# Side-chain swaps in an antibody Fv against aq_142

The target was the uncharacterized protein aq_142 from Aquifex aeolicus.

Target sequence: MRNKVLIVLAVIAGALILKSCGEPYSGAKETVGEFMEEIAEGEGRDAIKYLYPAYRDELAKNFKLPVQFTEMKPSEVLACVLSTMGRNIDEVEIKKAIAVNPNTANVVVKVEDKEGIEKFFSFTVVKEGDKWYIAKIEKYIPQVGR

Starting Fv, numbered sequentially along each chain: VH: QVQLQESGPGLVKPSETLSLTCTVSGFSIFFYSWHWVRQAPGKGLEWLGVITRKGRTIYNTPFTSRLTISVDTSKNQFSLKLSSVTAADTAVYYCARQERTYFTHWGQGTLVTVSS VL: EIVLTQSPDFQSVTPKEKVTITCRASQSVSTDLHWYQQKPDQSPKLLIKHAKRLHSGIPSRFSGSGSGTDFTLTINSLEAEDAATYYCQQLNKYPATFGQGTKLEIK

The predicted pose of the binder on its target:
């Protein structure tokens, strides 16, 4: 299996054990890692494919662009915004996955920019069929022991 | 963990084609840009070229007529071919993975000697 | 093509001294200037990225500064293991280029 998320999973010792002893929610972590890599590389058009459709539509509604972009489809607006936000990303680290149920996990991610400023995000990731989709992204404030 | 390993003949005759393969383990070569860099004995680092994450090849100007970089995603490998070699092409050849604009992962390097 | 010129080419230094290596770019590279250490018979190792960001696992005695065309690598208290050749590198524009290298030896 070719999987760019394995770069991120290198910080998780159990990631080398495959299907019979696989790390829980590896698909959710893979989805988040691939999403973040596309954003960091300016590929917002590819990044939006990891978003659950309803969430993609919700995000697109929340962004307002200058008048010259008013003729764009909502998905194109979102792709542009994500590419711009990703411009300064340097490192992305998957910190943990927190089980909600067999088809839902919260994936915590640390993002460092080119100046070394760290921010944390929690991704709600849902499994639908054989694929995982990002259903929510929110700021995460680390707590002691969390 | 990402590991890169160069392989190929260590000795190549003048005028022939130098051919090297970089095998990537631990990660897929998809989504990354892969570079070749060489270093002549006692000299500095010289960038040869890249195959970008989108499949575009870009070669350093002196090599544009002689260099071919290609990828084989099924084998998780990328390759270098340098035609019409001379003694000036004797060097240690490195493969490297690009992260943003810098190189975090390098192969061990392989010495290629061009000699009769 | 962006030419990177390092200074000095060679420096023999005493342990515990502060060492400064400069890199001048022929055109602005903003902060896309990175530093590598290479020991004999080894691959280059990334030290500093984005002009001043220390790479993971690199000792804090290494630091970098600069923006645009003028950059500096500093080793604040040289250790014997720091004997190596140091390179600056840019990929702000193709082709990627390296400085000619600065060799540090221990006196």
């Amino acid at each position: 299996m070719r999987n760019k998320v394995l770069i991120v999973l290198a910080v998780i010792a159990g990631a080398l054990i495959l299907k019979s002893c696989g790390e829980p929610y590896s698909g959710a972590k893979e989805t988040v890692g691939e999403f973040m890599e596309e954003i960091a590389e300016g590929e917002g058009r590819d990044a939006i494919k990891y978003l659950y459709p309803a969430y993609r539509d919700e995000l697109a509604k929340n962004f307002k662009l200058p008048v010259q972009f008013t003729e764009m489809k909502p998905s194109e607006v979102l792709a542009c915004v994500l590419s711009t936000m990703g411009r300064n990303i340097d490192e992305v680290e998957i910190k943990k996955a927190i089980a909600v149920n067999p088809n839902t996990a919260n994936v915590v991610v640390k993002v460092e920019d080119k100046e070394g400023i760290e921010k944390f995000f929690s991704f709600t990731v849902v499994k639908e069929g054989d694929k995982w989709y990002i259903a929510k992204i929110e700021k995460y404030i680390p707590q002691v022991g969390r | 963990q990402v590991q890169l390993q160069e392989s190929g003949p260590g000795l190549v005759k003048p005028s022939e084609t130098l051919s090297l393969t970089c095998t990537v383990s631990g990660f897929s070569i998809f989504f990354y840009s892969w570079h070749w860099v060489r270093q002549a004995p006692g000299k500095g680092l010289e960038w040869l070229g890249v195959i970008t994450r989108k499949g575009r090849t870009i070669y350093n100007t002196p090599f544009t007529s002689r260099l071919t970089i290609s990828v084989d995603t099924s084998k998780n490998q990328f390759s270098l071919k340098l035609s019409s070699v001379t003694a000036a092409d004797t060097a240690v050849y490195y493969c490297a993975r690009q992260e943003r604009t810098y190189f975090t992962h390098w192969g061990q390097g392989t010495l290629v000697t061009v000699s009769s | 093509e962006i030419v990177l010129t390092q200074s000095p080419d060679f420096q023999s230094v005493t342990p515990k001294e502060k060492v400064t290596i400069t890199c001048r770019a022929s055109q602005s590279v903003s902060t896309d200037l990175h530093w590598y250490q290479q020991k004999p018979d080894q691959s280059p190792k990334l030290l500093i990225k984005h002009a001043k960001r220390l790479h993971s696992g690199i000792p804090s005695r290494f630091s970098g500064s600069g923006s645009g065309t003028d950059f500096t690598l500093t080793i604040n208290s040289l250790e014997a293991e720091d004997a190596a050749t140091y390179y600056c590198q840019q990929l702000n524009k193709y082709p990627a280029t390296f400085g000619q290298g600065t060799k540090l030896e221990i006196k």

All structures and changes in binding described here were predicted by computation, not measured.

## 1. Heavy-chain T52N

Heavy-chain T52N was predicted to be neutral, so the starting Fv remained the best design so far. Thr52, in CDR-H2, had no consistent contact with the target. The asparagine variant could not be placed reliably, leaving its contacts unknown.

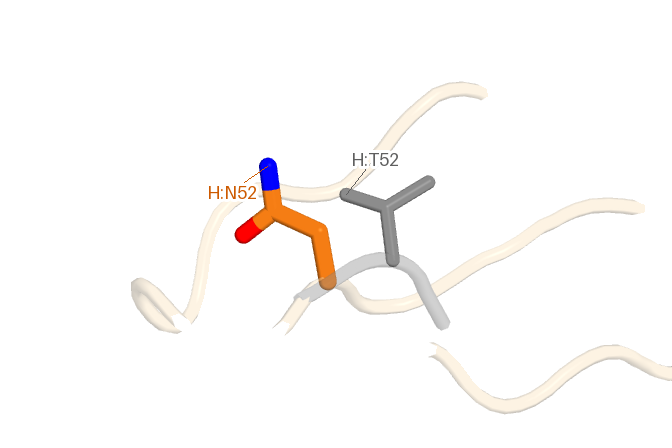
Heavy-chain T52N, with the old side chain gray and the new one orange; target residues, blue in other close-ups, are too distant to appear. Only one of the repeated predictions is pictured each time, with dashes for its possible hydrogen bonds; the description keeps to bonds found in a majority of the models.

## 2. Light-chain R53V

With light-chain R53V, predicted affinity rose sharply, and the swap was kept. In CDR-L2, Arg53 had formed salt bridges with target Asp90 and Glu112, hydrogen-bonded to the Asp113 backbone and rested against Glu115 and Gly116. Valine retained only the Glu115 contact.

The binder also shifted: light-chain Lys49 paired with target Glu112 and heavy-chain Tyr102 hydrogen-bonded to target Glu91, while heavy-chain Arg100 released the target's Ile89 backbone. The smaller side chain may have let its neighbours fit better, outweighing the lost salt bridges.

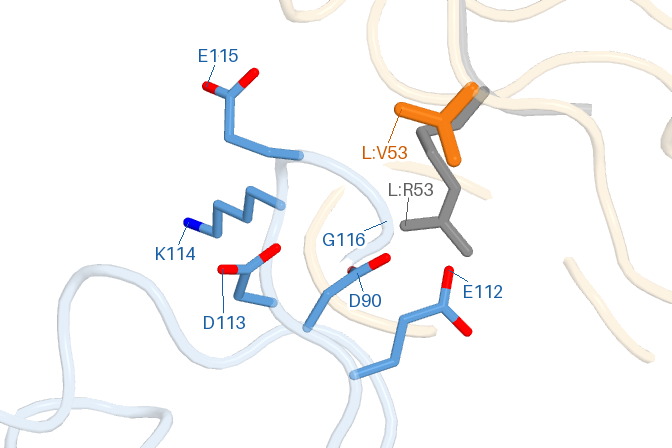
Light-chain R53V beside target Asp90, Glu112 and Glu115.

## 3. Heavy-chain F31Y

Heavy-chain F31Y ranked level with the best design so far and was not kept. Phe31, in CDR-H1, had lain against the target's helical Glu34, Glu37 and Glu38. Tyrosine instead touched and hydrogen-bonded to Glu30 and Glu34, apparently an even trade.

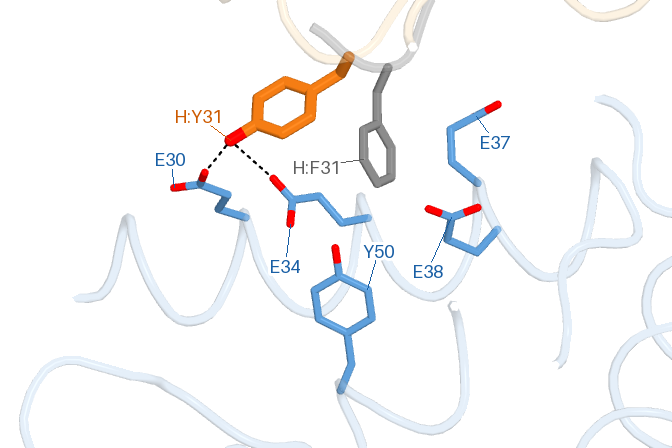
Heavy-chain F31Y with target Glu30, Glu34, Glu37 and Glu38.

## 4. Heavy-chain K54R

Predicted affinity held steady with heavy-chain K54R, and lysine stayed in CDR-H2. Arginine preserved the salt bridge to target Asp46 and added others to Glu38 and Glu43. Such pairs may repay little more than the cost of displacing water from the charges.

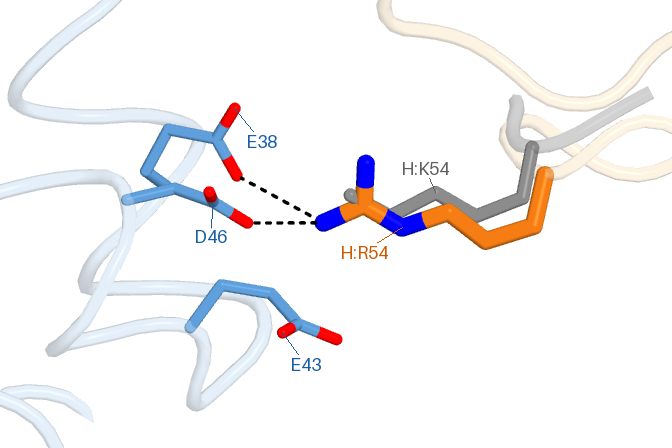
Heavy-chain K54R near target Glu38, Glu43 and Asp46.

## 5. Heavy-chain Y102P/light-chain H50E

Heavy-chain Y102P/light-chain H50E ranked far worse and was dropped. Tyr102 in CDR-H3 had hydrogen-bonded to target Asp90 and Glu91, while His50 in CDR-L2 had bonded to target Asp90 and touched Lys114. The variant had no dependable binding geometry. Proline cannot donate hydrogen bonds and glutamate could repel Asp90, so either swap might have been responsible.

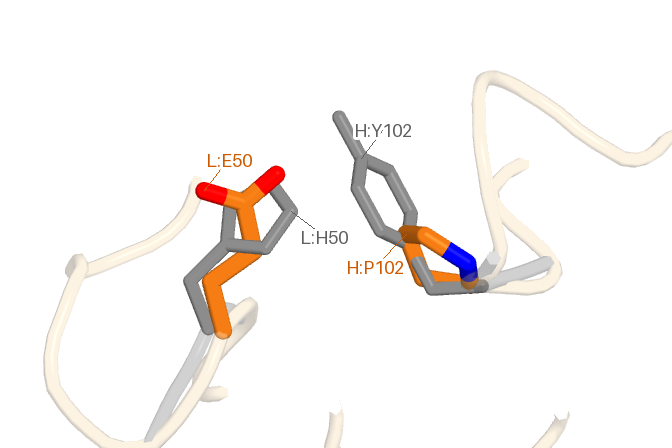
Heavy-chain Y102P/light-chain H50E, with the old binder overlaid on the new pose and no target residue in range.

## 6. Light-chain K49N/V53Y

The modelled interaction got much weaker with light-chain K49N/V53Y, and neither swap was retained. Framework Lys49 had formed salt bridges with target Asp90, Glu91 and Glu112, and Val53 had touched target Glu115. The new arrangement was uncertain. Losing the positive charge was a plausible cause, as was restoring bulk at position 53.

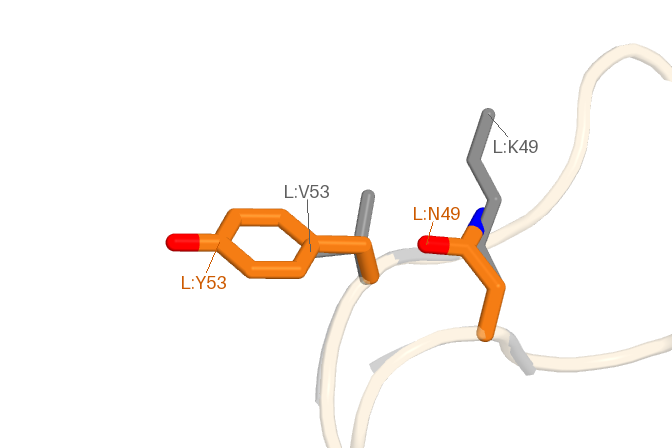
Light-chain K49N/V53Y, with the old binder superimposed on the new pose and no target residue near enough to draw.

## 7. Heavy-chain F31R

Heavy-chain F31R made little difference to predicted binding and was set aside. Where phenylalanine had met target Glu34, Glu37 and Glu38, arginine lay against Gly33 and Glu34 without forming a salt bridge, although heavy-chain Arg53 gained one with target Glu37. Acidic surroundings did not guarantee a reward for added positive charge.

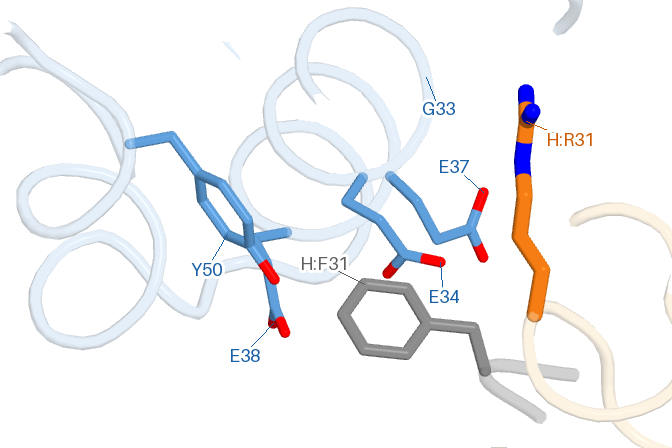
Heavy-chain F31R alongside target Gly33, Glu34, Glu37 and Glu38.

## 8. Heavy-chain Y32N/light-chain H55R

Heavy-chain Y32N/light-chain H55R probably weakened the modelled interaction and was not carried forward. Tyr32 in CDR-H1 had leaned on target Glu37, and His55 in CDR-L2 had grazed target Glu91. Neither replacement held a lasting contact. Among other adjustments, target Glu41 switched its salt bridge from heavy-chain Arg100 to heavy-chain Arg53. The missing aromatic ring may have mattered, but its effect was not isolated.

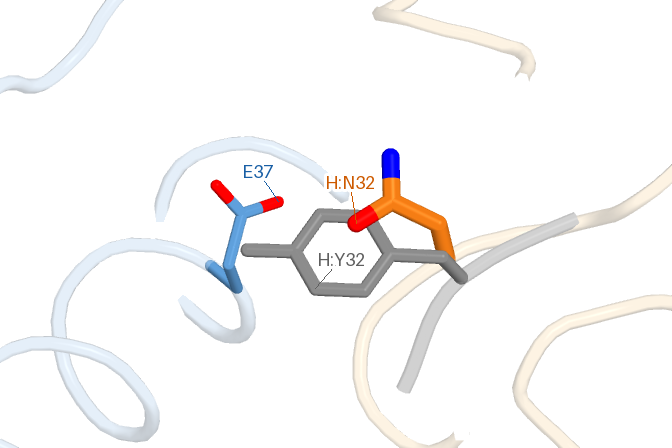
Heavy-chain Y32N next to target Glu37.

## 9. Heavy-chain R53L/light-chain K49H

Predicted affinity fell steeply with heavy-chain R53L/light-chain K49H, and the pair was discarded. Arg53 in CDR-H2 had paired with target Glu38 and touched Glu41, while Lys49 had engaged target Asp90, Glu91 and Glu112. No trustworthy pose emerged. Both swaps took positive charge away from acidic patches, a likely reason for the decline.

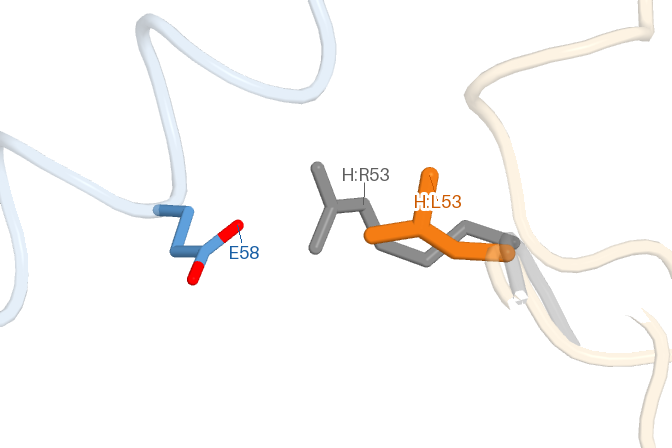
Heavy-chain R53L near target Glu58, with the old binder overlaid on the new pose.

## 10. Heavy-chain F30R/light-chain H55R

Heavy-chain F30R/light-chain H55R was predicted to improve binding and became the best design so far. CDR-H1 position 30 had no persistent contact before or after, whereas Arg55 turned histidine's glancing contact with target Glu91 into a salt bridge. Heavy-chain Phe27 and Ser28 settled against target Ile94 and Glu30, respectively, and heavy-chain Tyr102 traded its hydrogen bond to target Glu91 for packing.

The salt bridge offered a plausible explanation, but it had not formed in design 8, and neither swap was tested alone.

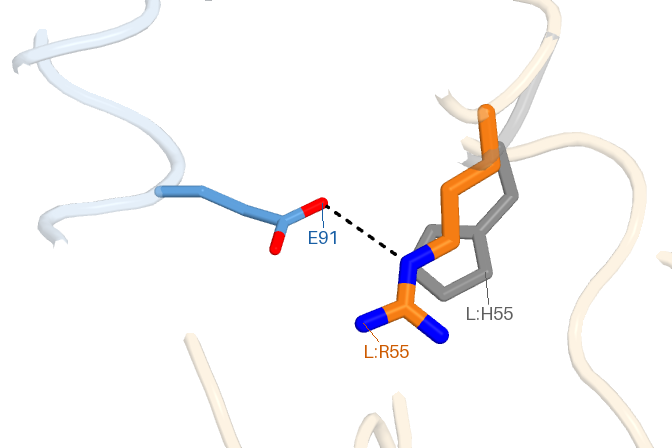
Light-chain H55R beside target Glu91.

## 11. Heavy-chain F31Y

On this updated background, heavy-chain F31Y was predicted to be neutral, and phenylalanine stayed. Tyrosine kept the contact with target Glu34 and added a hydrogen bond to it. Gains elsewhere, including a salt bridge from light-chain Lys52 to target Glu115, may have been offset by losing the heavy-chain Phe27 and Ser28 contacts.

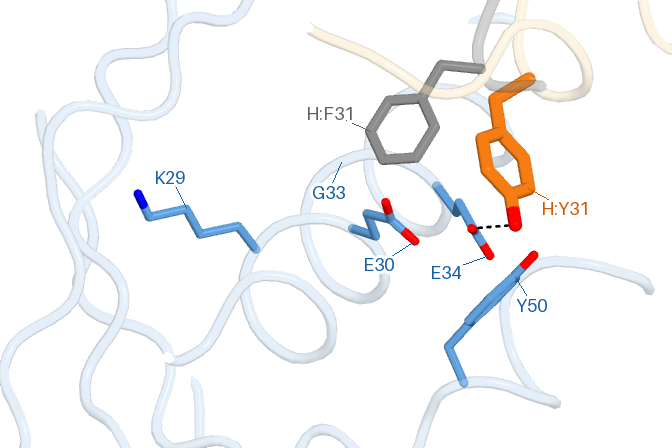
Heavy-chain F31Y among target Lys29, Glu30, Gly33, Glu34 and Tyr50.

## 12. Heavy-chain Y102K

The modelled interaction got stronger with heavy-chain Y102K, which was carried forward. Tyrosine had rested against target Asp90 and Glu91, hydrogen-bonding to the former. Lysine formed salt bridges with both and still lay along Glu91. A flexible, positively charged side chain seemed to suit these adjacent carboxylates better than a neutral ring.

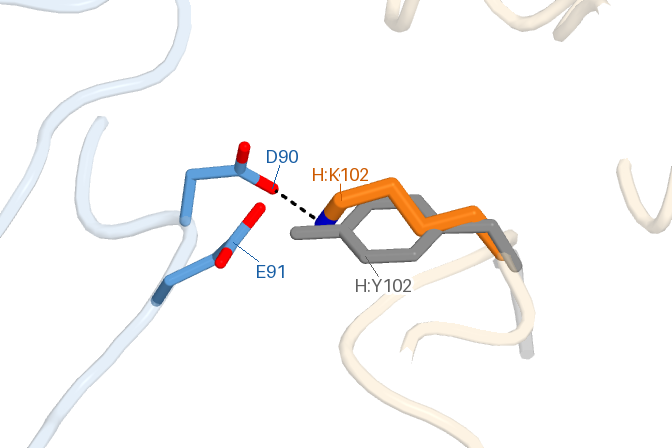
Heavy-chain Y102K with target Asp90 and Glu91.

## 13. Light-chain K49Y

Light-chain K49Y was predicted to be strongly deleterious and was rejected. It removed the charge that had paired with target Asp90, Glu91 and Glu112, and the variant could not be positioned with confidence. This single swap pointed to a major role for the framework lysine, suggesting that its loss had also contributed in designs 6 and 9.

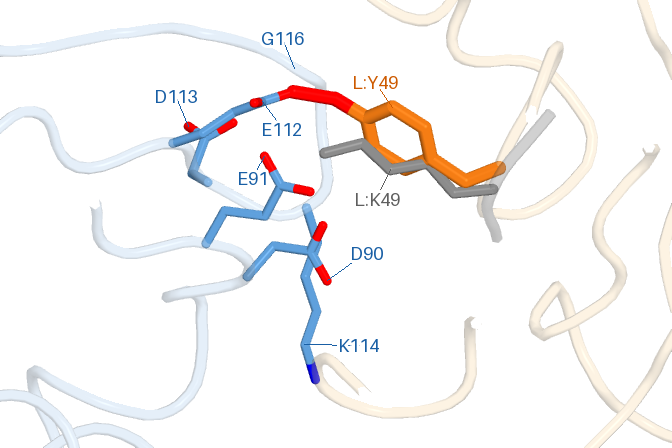
Light-chain K49Y near target Asp90, Glu91 and Glu112.

## 14. Heavy-chain R97Y

Heavy-chain R97Y ranked slightly better and joined the best design so far. Arg97, at the base of CDR-H3, had only brushed target Val92, and tyrosine made no sustained contact. Elsewhere, heavy-chain Tyr32 gained a hydrogen bond to the target's Gly33 backbone, heavy-chain Arg53 met target Glu37, and heavy-chain Glu99 no longer sat close to the like charge of Glu37. The small benefit was therefore probably indirect.

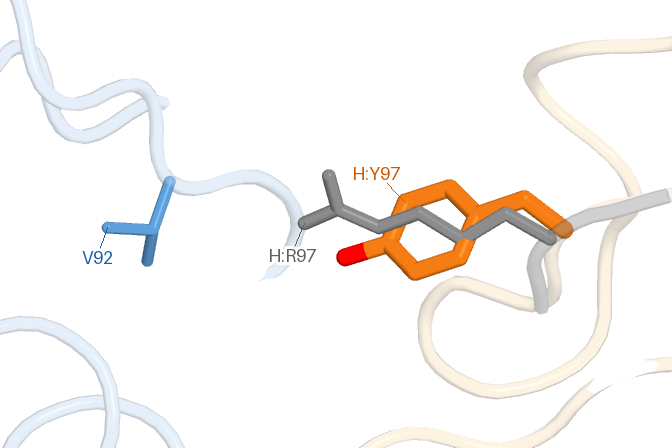
Heavy-chain R97Y beside target Val92.

## 15. Heavy-chain R100G/K102Y

Heavy-chain R100G/K102Y was predicted to impair binding severely and was dropped. Arg100 in CDR-H3 had formed salt bridges with target Glu37 and Glu41 while touching Asp90 and bonding to its backbone. Glycine offered only a backbone hydrogen bond to Asp90. Tyr102 replaced lysine's salt bridges to target Asp90 and Glu91 with hydrogen bonds, reversing design 12. The loop thus lost charge pairing with both acidic patches, which likely explained the size of the fall.

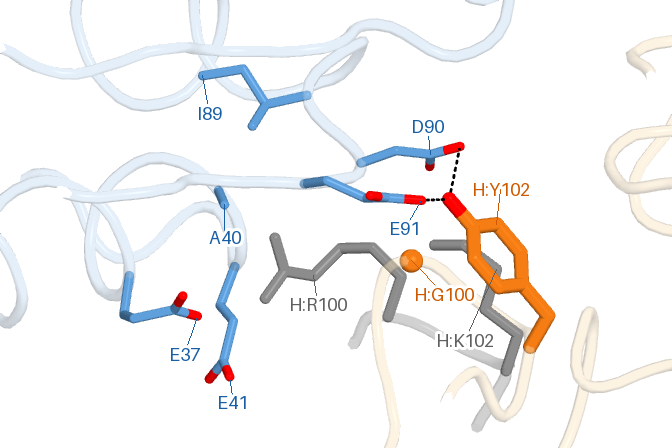
Heavy-chain R100G/K102Y with target Glu37, Glu41, Asp90 and Glu91.

## 16. Heavy-chain R53H/light-chain R55H

The design carrying heavy-chain R53H/light-chain R55H ranked far worse, so both arginines stayed. His53 made a hydrogen bond to target Glu38 in place of a salt bridge, and His55 scarcely reached target Glu91, arginine's former partner. Heavy-chain Arg100 also lost its bond to the target's Asp90 backbone. Shorter and mostly uncharged, histidine appeared a poor substitute at one or both sites.

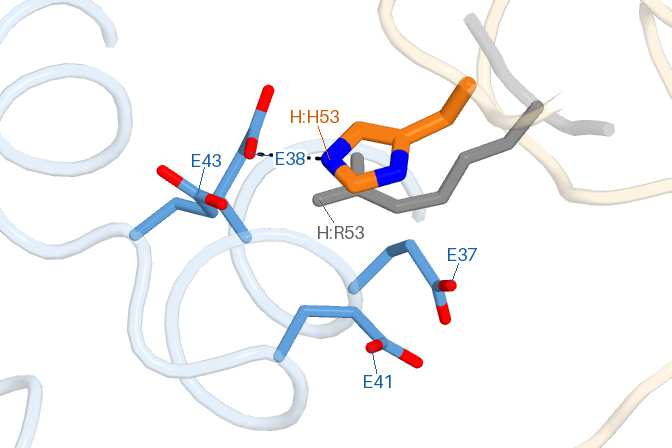
Heavy-chain R53H near target Glu37, Glu38, Glu41 and Glu43.

## 17. Heavy-chain F31L/light-chain R55M

With heavy-chain F31L/light-chain R55M, predicted affinity fell by a wide margin, and neither swap was kept. Leucine preserved phenylalanine's contact with target Glu34, but methionine reduced the salt bridge with target Glu91 to a faint touch. Heavy-chain Glu99 also came near the negative charge of target Asp90. As in design 16, losing Arg55 was a likely factor, though the accompanying swap could have contributed.

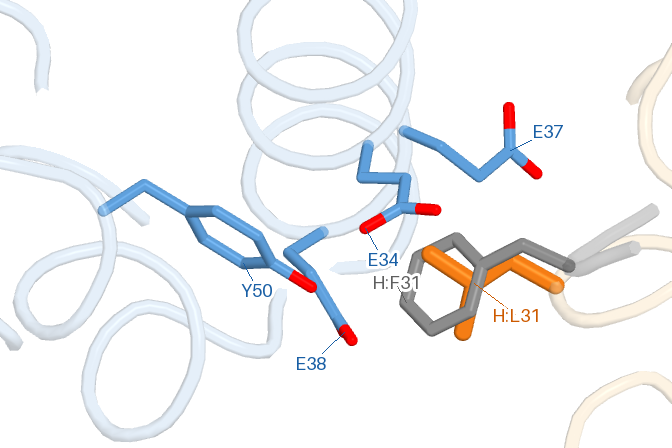
Heavy-chain F31L alongside target Glu34, Glu37, Glu38 and Tyr50.

## 18. Heavy-chain R100G

On its own, heavy-chain R100G ranked worse and was not adopted. Glycine lost the salt bridges to target Glu37 and Glu41 and only skimmed Asp90. Light-chain Lys49 and Arg55 also lost their salt bridges to target Asp90 and Glu91, respectively, suggesting that Arg100 helped hold the wider interface in place. The decline was milder than in design 15, consistent with an added cost there from losing heavy-chain Lys102.

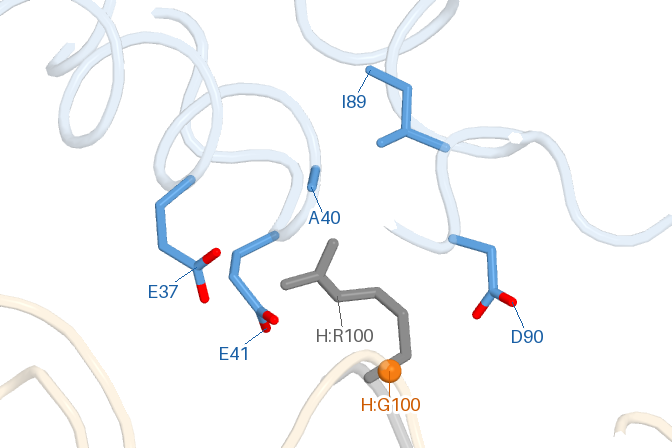
Heavy-chain R100G with target Glu37, Glu41 and Asp90.

## The best design overall

Design 14 finished best, combining heavy-chain F30R/R97Y/Y102K with light-chain R53V/H55R. It ranked far better than the starting Fv, and its interface was predicted with moderate confidence.

Final Fv: VH: QVQLQESGPGLVKPSETLSLTCTVSGFSIRFYSWHWVRQAPGKGLEWLGVITRKGRTIYNTPFTSRLTISVDTSKNQFSLKLSSVTAADTAVYYCAYQERTKFTHWGQGTLVTVSS VL: EIVLTQSPDFQSVTPKEKVTITCRASQSVSTDLHWYQQKPDQSPKLLIKHAKVLRSGIPSRFSGSGSGTDFTLTINSLEAEDAATYYCQQLNKYPATFGQGTKLEIK

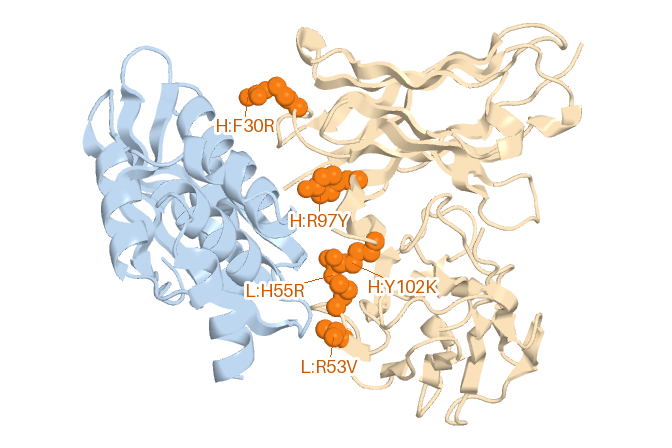
The final complex, with the target pale blue, the binder pale orange and side chains that differ from the start as orange spheres.

## What this target wants from a binder

The predictions favored well-placed positive charges facing two acidic patches. At the target's strand residues Asp90, Glu91 and Glu112, these came from light-chain Lys49 and Arg55 and heavy-chain Lys102, supported by a hydrogen bond from light-chain His50. At the target's helical Glu37, Glu38 and Glu41, they came from heavy-chain Arg53 and Arg100, with the latter linking the patches. Single swaps supported Lys49, Arg100 and Lys102 most directly; evidence for the others came from paired swaps.

Other positions were more forgiving. Heavy-chain position 31 accepted phenylalanine, tyrosine or arginine, and position 54 accepted lysine or arginine. Heavy-chain Arg30 paired with target Glu34 in the final model, although its own contribution was unresolved.

The predictions did not reward charge everywhere: valine was much preferred to arginine at light-chain position 53, and tyrosine slightly preferred at heavy-chain position 97. They disfavored replacing the central lysines and arginines with neutral side chains, as well as introducing proline and glutamate together beside target Asp90.